Q: A tryptophan lies near several glutamates on one helix of the target, a DUF309 domain-containing protein from Sulfurimonadaceae. What can a minibinder make of that surface?

Target: MLTREVSDVFLACLREARYYDAHEVLEEVWFPVRAQKSPEVLLLKGLINASVSFELHKRGRAHKAPGPWNVYMKYREYLDDIGAINPLYLELDEAVFHTQKSYEA

Starting binder: MLSKEEFLKSRLAQRIVTDTLLVSDDPEDDAAVQRIMDADDAGDEAAAENLRYELYQRVQARQQ

In silico complex, binder last:
């Protein structure tokens, strides 16, 4: 599931505006387990969708960006419970919101 | 064109939803992506796999 190594790659991708790569690194973890309906799997799906939203912004397709962002906001309801078990999710959430604010300005 | 079994083992099956979201303005593609996401959320893996392959076939037909 979410490890320090995967998280560091994701965070580096966000810092470097490599949002397609950001989504891909999480999708590699999520895709094998996507049929599970656990809160952690859904939270990962949300984070993947946030990355897709940022890539849409980067490509000049901001009108489509809210859809995937809202998927993250839906599944973010699991953040507190899952982040209590694995704090890496709290790190990712902070970075994702930082990135989102840069596109809202 | 890959067979369904070859497609499902490939990275294309993993990427088809995102790649379509990033490039397509076709409302039919938007609807197809939503059906895939709904099947995934419902845990209906067989439906999600079929729908991914259907989307793959449509995308391939455009690129010939």
């Amino acid at each position: 599931m979410l490890t320090r190594e995967v998280s560091d790659v994701f965070l580096a991708c966000l810092r470097e505006a490599r949002y397609y790569d950001a989504h891909e690194v999480l999708e590699e973890v999520w895709f094998p387990v996507r049929a599970q309906k656990s809160p952690e799997v859904l939270l990962l799906k949300g984070l993947i969708n946030a990355s897709v939203s940022f890539e849409l912004h980067k490509r000049g397709r901001a009108h489509k960006a809210p859809g995937p962002w809202n998927v993250y906001m839906k599944y973010r309801e699991y953040l507190d419970d899952i982040g209590a078990i694995n704090p890496l999710y709290l790190e990712l959430d902070e970075a994702v919101f930082h990135t989102q604010k840069s596109y809202e300005a | 064109m890959l067979s369904k079994e070859e497609f499902l083992k490939s990275r294309l099956a993993q990427r088809i939803v995102t790649d379509t979201l990033l490039v397509s303005d076709d409302p039919e593609d938007d609807a197809a992506v939503q059906r895939i996401m709904d099947a995934d959320d419902a845990g209906d893996e067989a439906a999600a796999e079929n729908l991914r392959y259907e989307l793959y076939q449509r995308v391939q037909a455009r690129q010939q």

A: Each design makes swaps in the incumbent, the best binder so far. All structures and binding changes here are computed predictions, not observations. Swapped residues are the binder's, and their partners are the target's.

Q: Loop residue Asp25 forms a salt bridge with Arg61, while Glu45, in the fourth helix, pairs with Arg34 and touches Ala35. Does D25N with E45D retain, exceed or fall short of the starting binding?

A: It is predicted to far exceed it, becoming the incumbent. Asn25 hydrogen-bonds to Arg61, and Asp45 pairs with Lys37. The pose shifts, bringing binder Arg11 to Glu27 and Phe31, and binder Gln14 to Trp30. That repositioning may explain the gain.

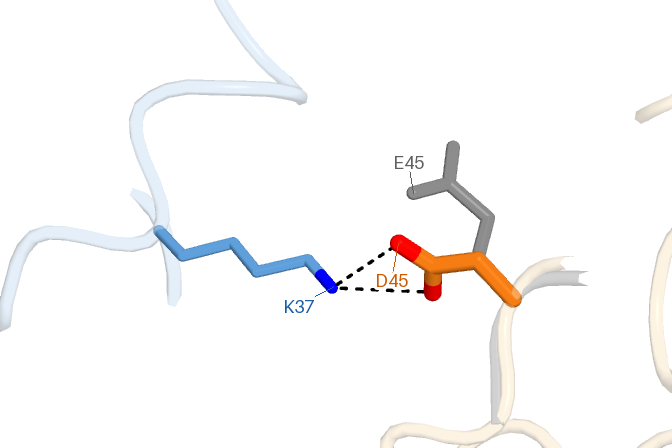
E45D near target Lys37, with the old binder overlaid on the new pose: old side chain gray, new orange, target blue. These views use one predicted model apiece and draw its polar contacts as dashes; a bond that most other predictions lack is treated as absent in the text.

Q: In the second helix, Arg11 meets Glu27 and Phe31, and Leu22 nestles among Tyr20, Glu55, Leu56 and Arg59. What would you anticipate from R11N with L22F?

A: A predicted decline. Phe22 keeps those neighbors and adds Val52, but short, neutral Asn11 loses the salt bridge and only grazes Phe31, a plausible cost.

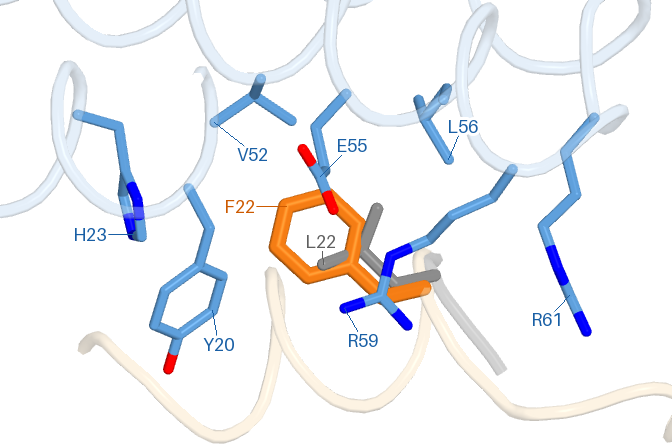
L22F among target Tyr20, Val52, Glu55, Leu56 and Arg59.

Q: Loop residue Ser10 only brushes Phe31. Is S10L with R11Y, again replacing that arginine, worth it?

A: Probably not; predicted binding falls sharply. Leu10 adds little. Tyr11 touches Phe31 and hydrogen-bonds to Glu27, but this acidic patch seems to prefer a positive charge.

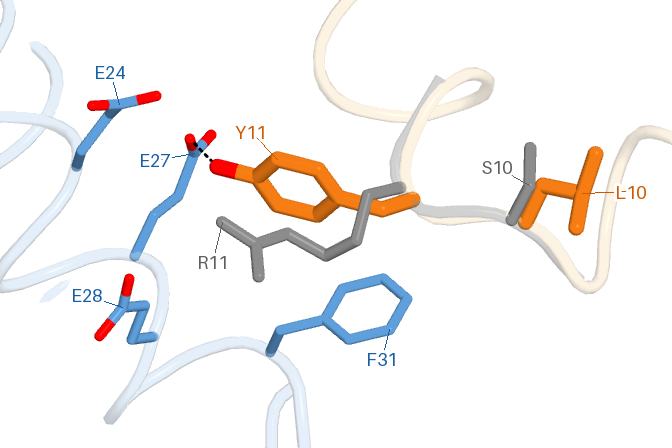
R11Y and S10L near target Glu24, Glu27, Glu28 and Phe31.

Q: Asn25 bonds to Arg61, and Met37, in the third helix, rests on Gly67. Should N25D with M37E keep, gain or lose binding?

A: Likely lose a great deal. Asp25 and Glu37 form salt bridges with Arg61 and Lys45, but binder Arg11 leaves Glu27 and Phe31, and binder Gln14 leaves Trp30. Those contacts may be worth more than the new charge pairs.

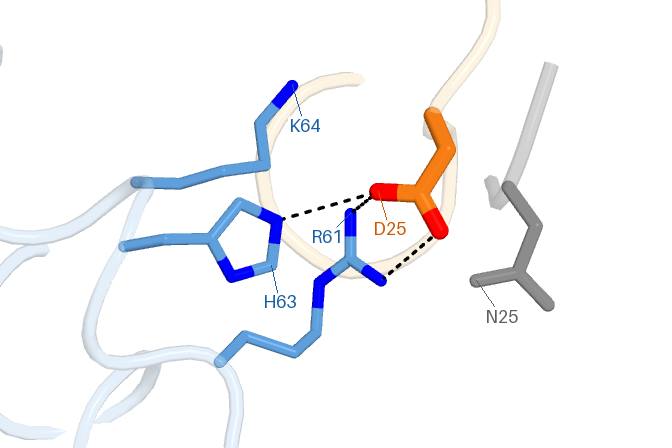
N25D near target Arg61, His63 and Lys64.

Q: Lys9, in the first helix, skims Phe31, and Glu54, in the fourth, has no lasting partner. Say what K9A with E54A does.

A: It tightens the modelled interaction and becomes the incumbent. Neither alanine gains a contact, though binder Arg11 and Gln14 now lean on Glu27. Any benefit looks indirect, perhaps from alanine's preference for helices.

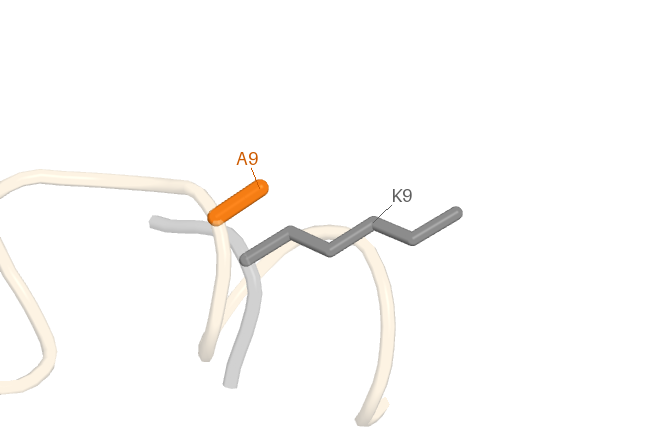
K9A, with no target residue close enough to draw.

Q: Thr18, in the second helix, sits against His23 and Val52. Does T18I with L22Q, replacing the nestled leucine, retain, exceed or fall short of the incumbent's binding?

A: It falls far short in the prediction. Ile18 adds Tyr20 and Glu55. Gln22 hydrogen-bonds to Arg59 but abandons Tyr20, Glu55 and Leu56, suggesting that this hollow needs a nonpolar occupant.

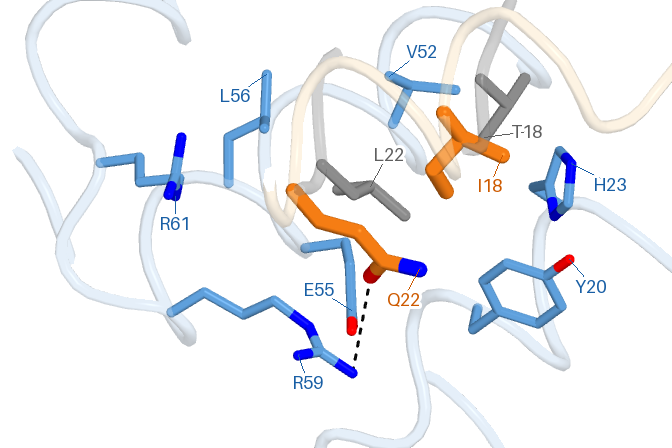
L22Q and T18I near target Tyr20, His23, Val52, Leu56 and Arg59.

Q: Ser10 brushes Phe31, and second-helix Gln14 lies across Glu27, Trp30 and Phe31. What would you expect from S10A with Q14E?

A: Essentially no predicted change, so the incumbent stays. Ala10 remains peripheral. Glu14 puts negative charge near Glu27 but keeps both aromatic contacts, which may matter more.

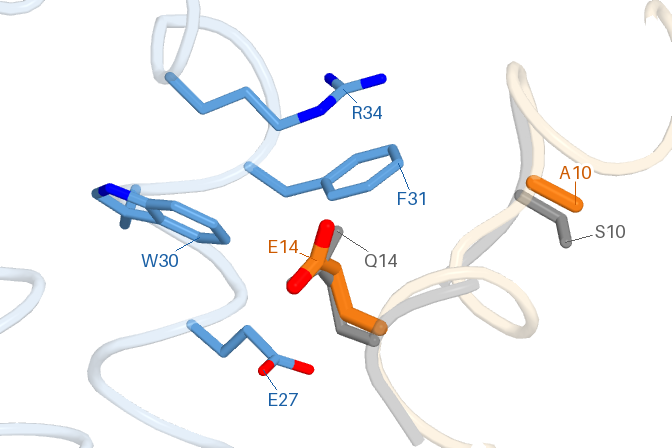
Q14E and S10A near target Glu27, Trp30, Phe31 and Arg34.

Q: Loop residue Ser24 makes backbone hydrogen bonds with Arg61 and Lys64, and Asn25 bonds to Arg61. Is S24A with N25D worthwhile?

A: Probably not; binding is predicted to fall. Ala24 loses the Lys64 bond, while Asp25 restores the Arg61 salt bridge. Aspartate again accompanies weaker predictions, though it is never tested alone.

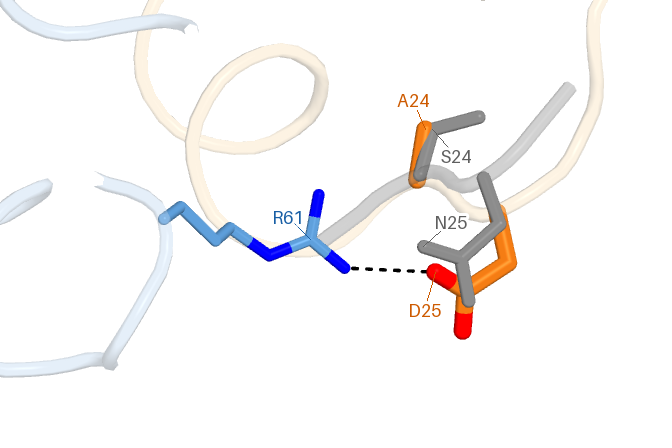
S24A and N25D beside target Arg61.

Q: Ser24 has those backbone bonds, and third-helix Asp40 hardly reaches Lys45. Would S24Q with D40R keep, gain or lose binding?

A: A large loss is expected. Gln24 keeps both bonds, but Arg40 brings positive charge near Lys45, and binder Arg11 and Gln14 leave Glu27. Repulsion may be unsettling the fit.

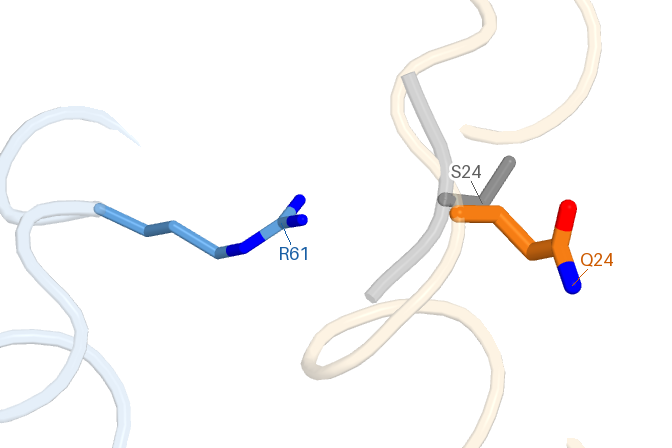
S24Q beside target Arg61.

Q: Thr18 touches His23 and Val52, and Asp45 pairs with Lys37. What does T18Q with D45Q do?

A: It greatly loosens the modelled interaction. Gln18 hydrogen-bonds to His23 and still touches Val52, while neutral Gln45 gives up the salt bridge. Extra length at 18 or lost charge at 45 could be responsible.

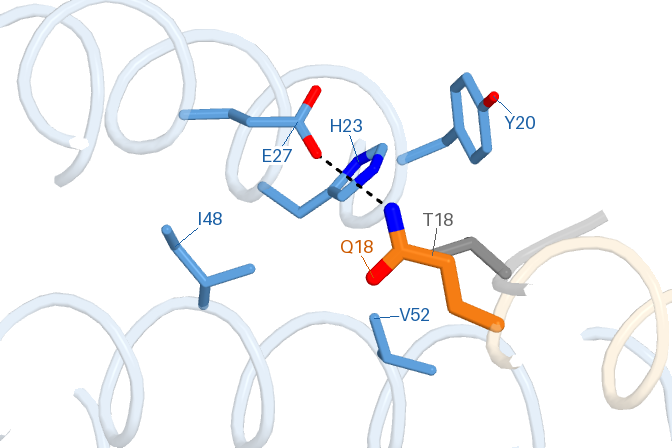
T18Q near target Tyr20, His23, Glu27, Ile48 and Val52.

Q: Gln14 spans Glu27, Trp30 and Phe31, while fourth-helix Ala48 has no regular partner. Does Q14F with A48S retain, exceed or fall short of the incumbent's binding?

A: It exceeds it in the prediction and takes over as incumbent. Phe14 lies against Trp30, Phe31 and Arg34, good company for an aromatic ring. Ser48 stays out of contact, so the ring is the likelier cause, though unproven.

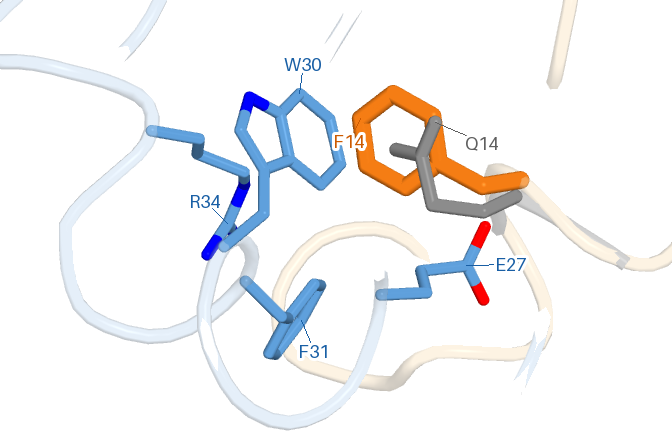
Q14F among target Glu27, Trp30, Phe31 and Arg34.

Q: Phe14 has those partners, and second-helix Leu21 makes a backbone hydrogen bond with Arg61. What would you anticipate from F14I with L21Y?

A: A steep predicted decline. Ile14 loses Arg34. Tyr21 reaches Leu56, Lys64 and Pro68 and bonds to the Lys64 backbone, but drops the Arg61 bond. The new contacts apparently cannot offset the losses.

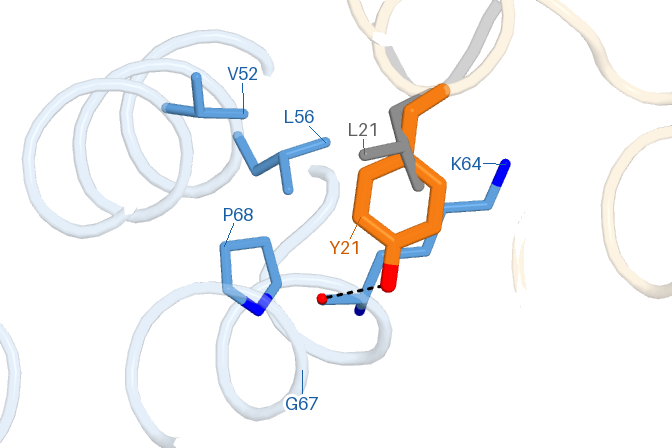
L21Y near target Leu56, Lys64 and Pro68.

Q: Leu21 and Leu22 both make backbone bonds with Arg61, and Leu22 fills its hollow. Is L21Q with L22K worth trying?

A: Probably not; predicted binding drops steeply. The binder cannot be placed reliably, so its contacts are unknown. Losing both leucines and putting lysine near Arg59 could plausibly undo this anchor.

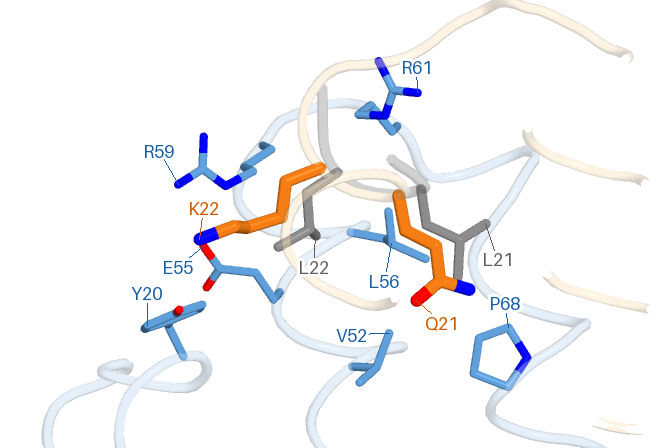
L22K and L21Q near target Tyr20, Leu56, Arg59 and Arg61.

Q: Ala9 skims Phe31, and second-helix Val23 skims Arg59 and Arg61. Should A9M with V23I keep, gain or lose binding?

A: Likely keep it, leaving the incumbent in place. Met9 only brushes Phe31 and Arg34, and Ile23 makes a backbone bond with Arg61. Both side chains seem peripheral.

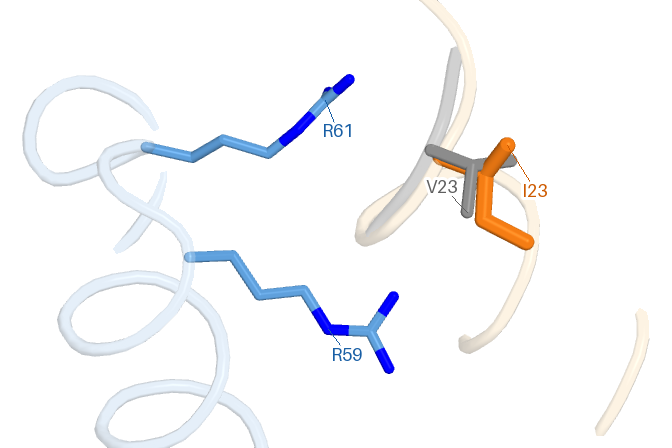
V23I near target Arg59 and Arg61.

Q: Thr18 rests on His23 and Val52, and Leu21 bonds to Arg61. Say what T18I with L21I does.

A: It loosens the predicted interaction. Ile21 keeps that bond and adds Leu56 and Pro68, but Ile18 loses His23 and binder Met37 loses Pro68. The isoleucines may disturb the local fit.

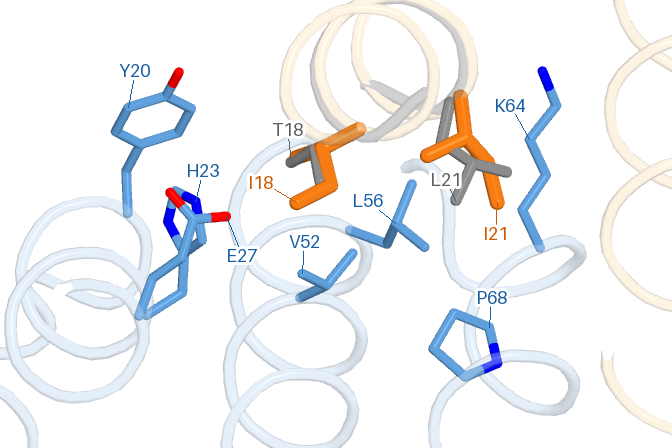
L21I and T18I near target His23, Val52, Leu56 and Pro68.

Q: Second-helix Arg15 pairs with Glu24, and Val23 skims Arg59 and Arg61. Does R15E with V23R retain, exceed or fall short of the incumbent's binding?

A: It is predicted to retain it, and the incumbent stands. Glu15 lands near Glu24 and Glu27, and Arg23 near Arg59. The contacts do not explain why these like charges are tolerated.

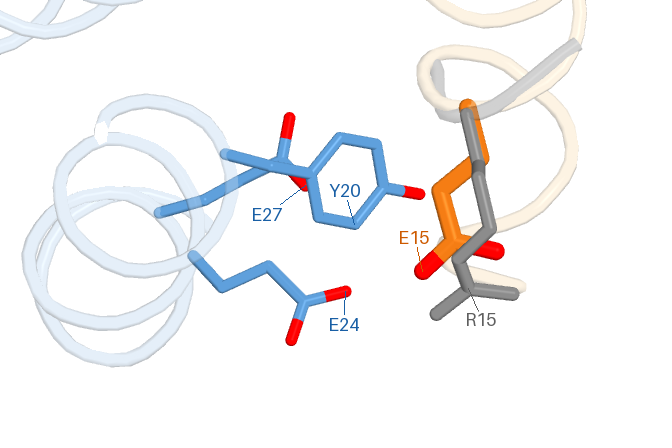
R15E near target Tyr20, Glu24 and Glu27.

Q: Arg11 now engages the Glu24 backbone, Glu27, Glu28 and Phe31, while Phe14 meets Trp30, Phe31 and Arg34. What would you expect from R11M with F14W?

A: A large predicted decline. Met11 touches Glu27 and Phe31 but cannot form a salt bridge. Trp14 bonds to Glu27 and touches Trp30 and Lys45, leaving Phe31 and Arg34. Both lost charge and excess bulk may contribute.

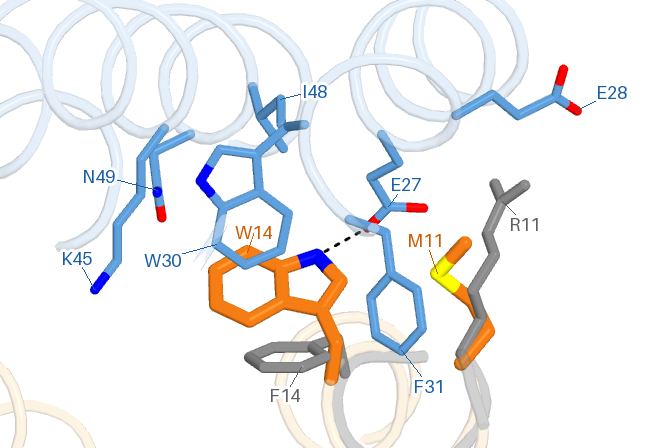
F14W and R11M near target Glu27, Trp30, Phe31 and Lys45.

Q: Which design comes out best?

A: The one carrying K9A, Q14F, D25N, E45D, A48S and E54A. It has a confidently modelled interface and far better predicted binding than the start.

Final binder: MLSKEEFLASRLAFRIVTDTLLVSNDPEDDAAVQRIMDADDAGDDAASENLRYALYQRVQARQQ

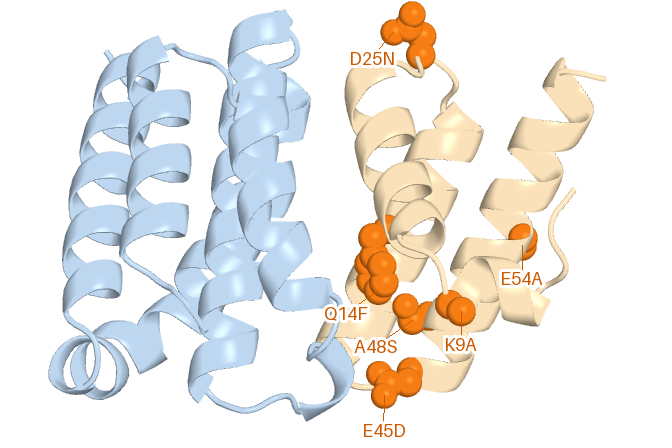
The final complex, target pale blue and binder pale orange, with side chains changed from the start as orange spheres.

Q: What does this target want from a binder?

A: The predictions favor an interface carried by the second helix: arginine at 11 for Glu27, phenylalanine at 14 for Trp30, Phe31 and Arg34, compact threonine at 18 for His23 and Val52, and leucine at 22 for the Tyr20 and Leu56 hollow. Binder Leu21, Ser24 and Asn25 hold Arg61, while binder Met37 rests on Gly67 and Pro68, and binder Asp45 pairs with Lys37. Positions 9, 15 and 23 look tolerant.

Because swaps come in pairs, individual preferences remain inferences. The predictions argue against losing the charge at 11 or 45, polar residues at 22, bulk at 18 or 21, acids at 25 or 37, and positive charge at 40.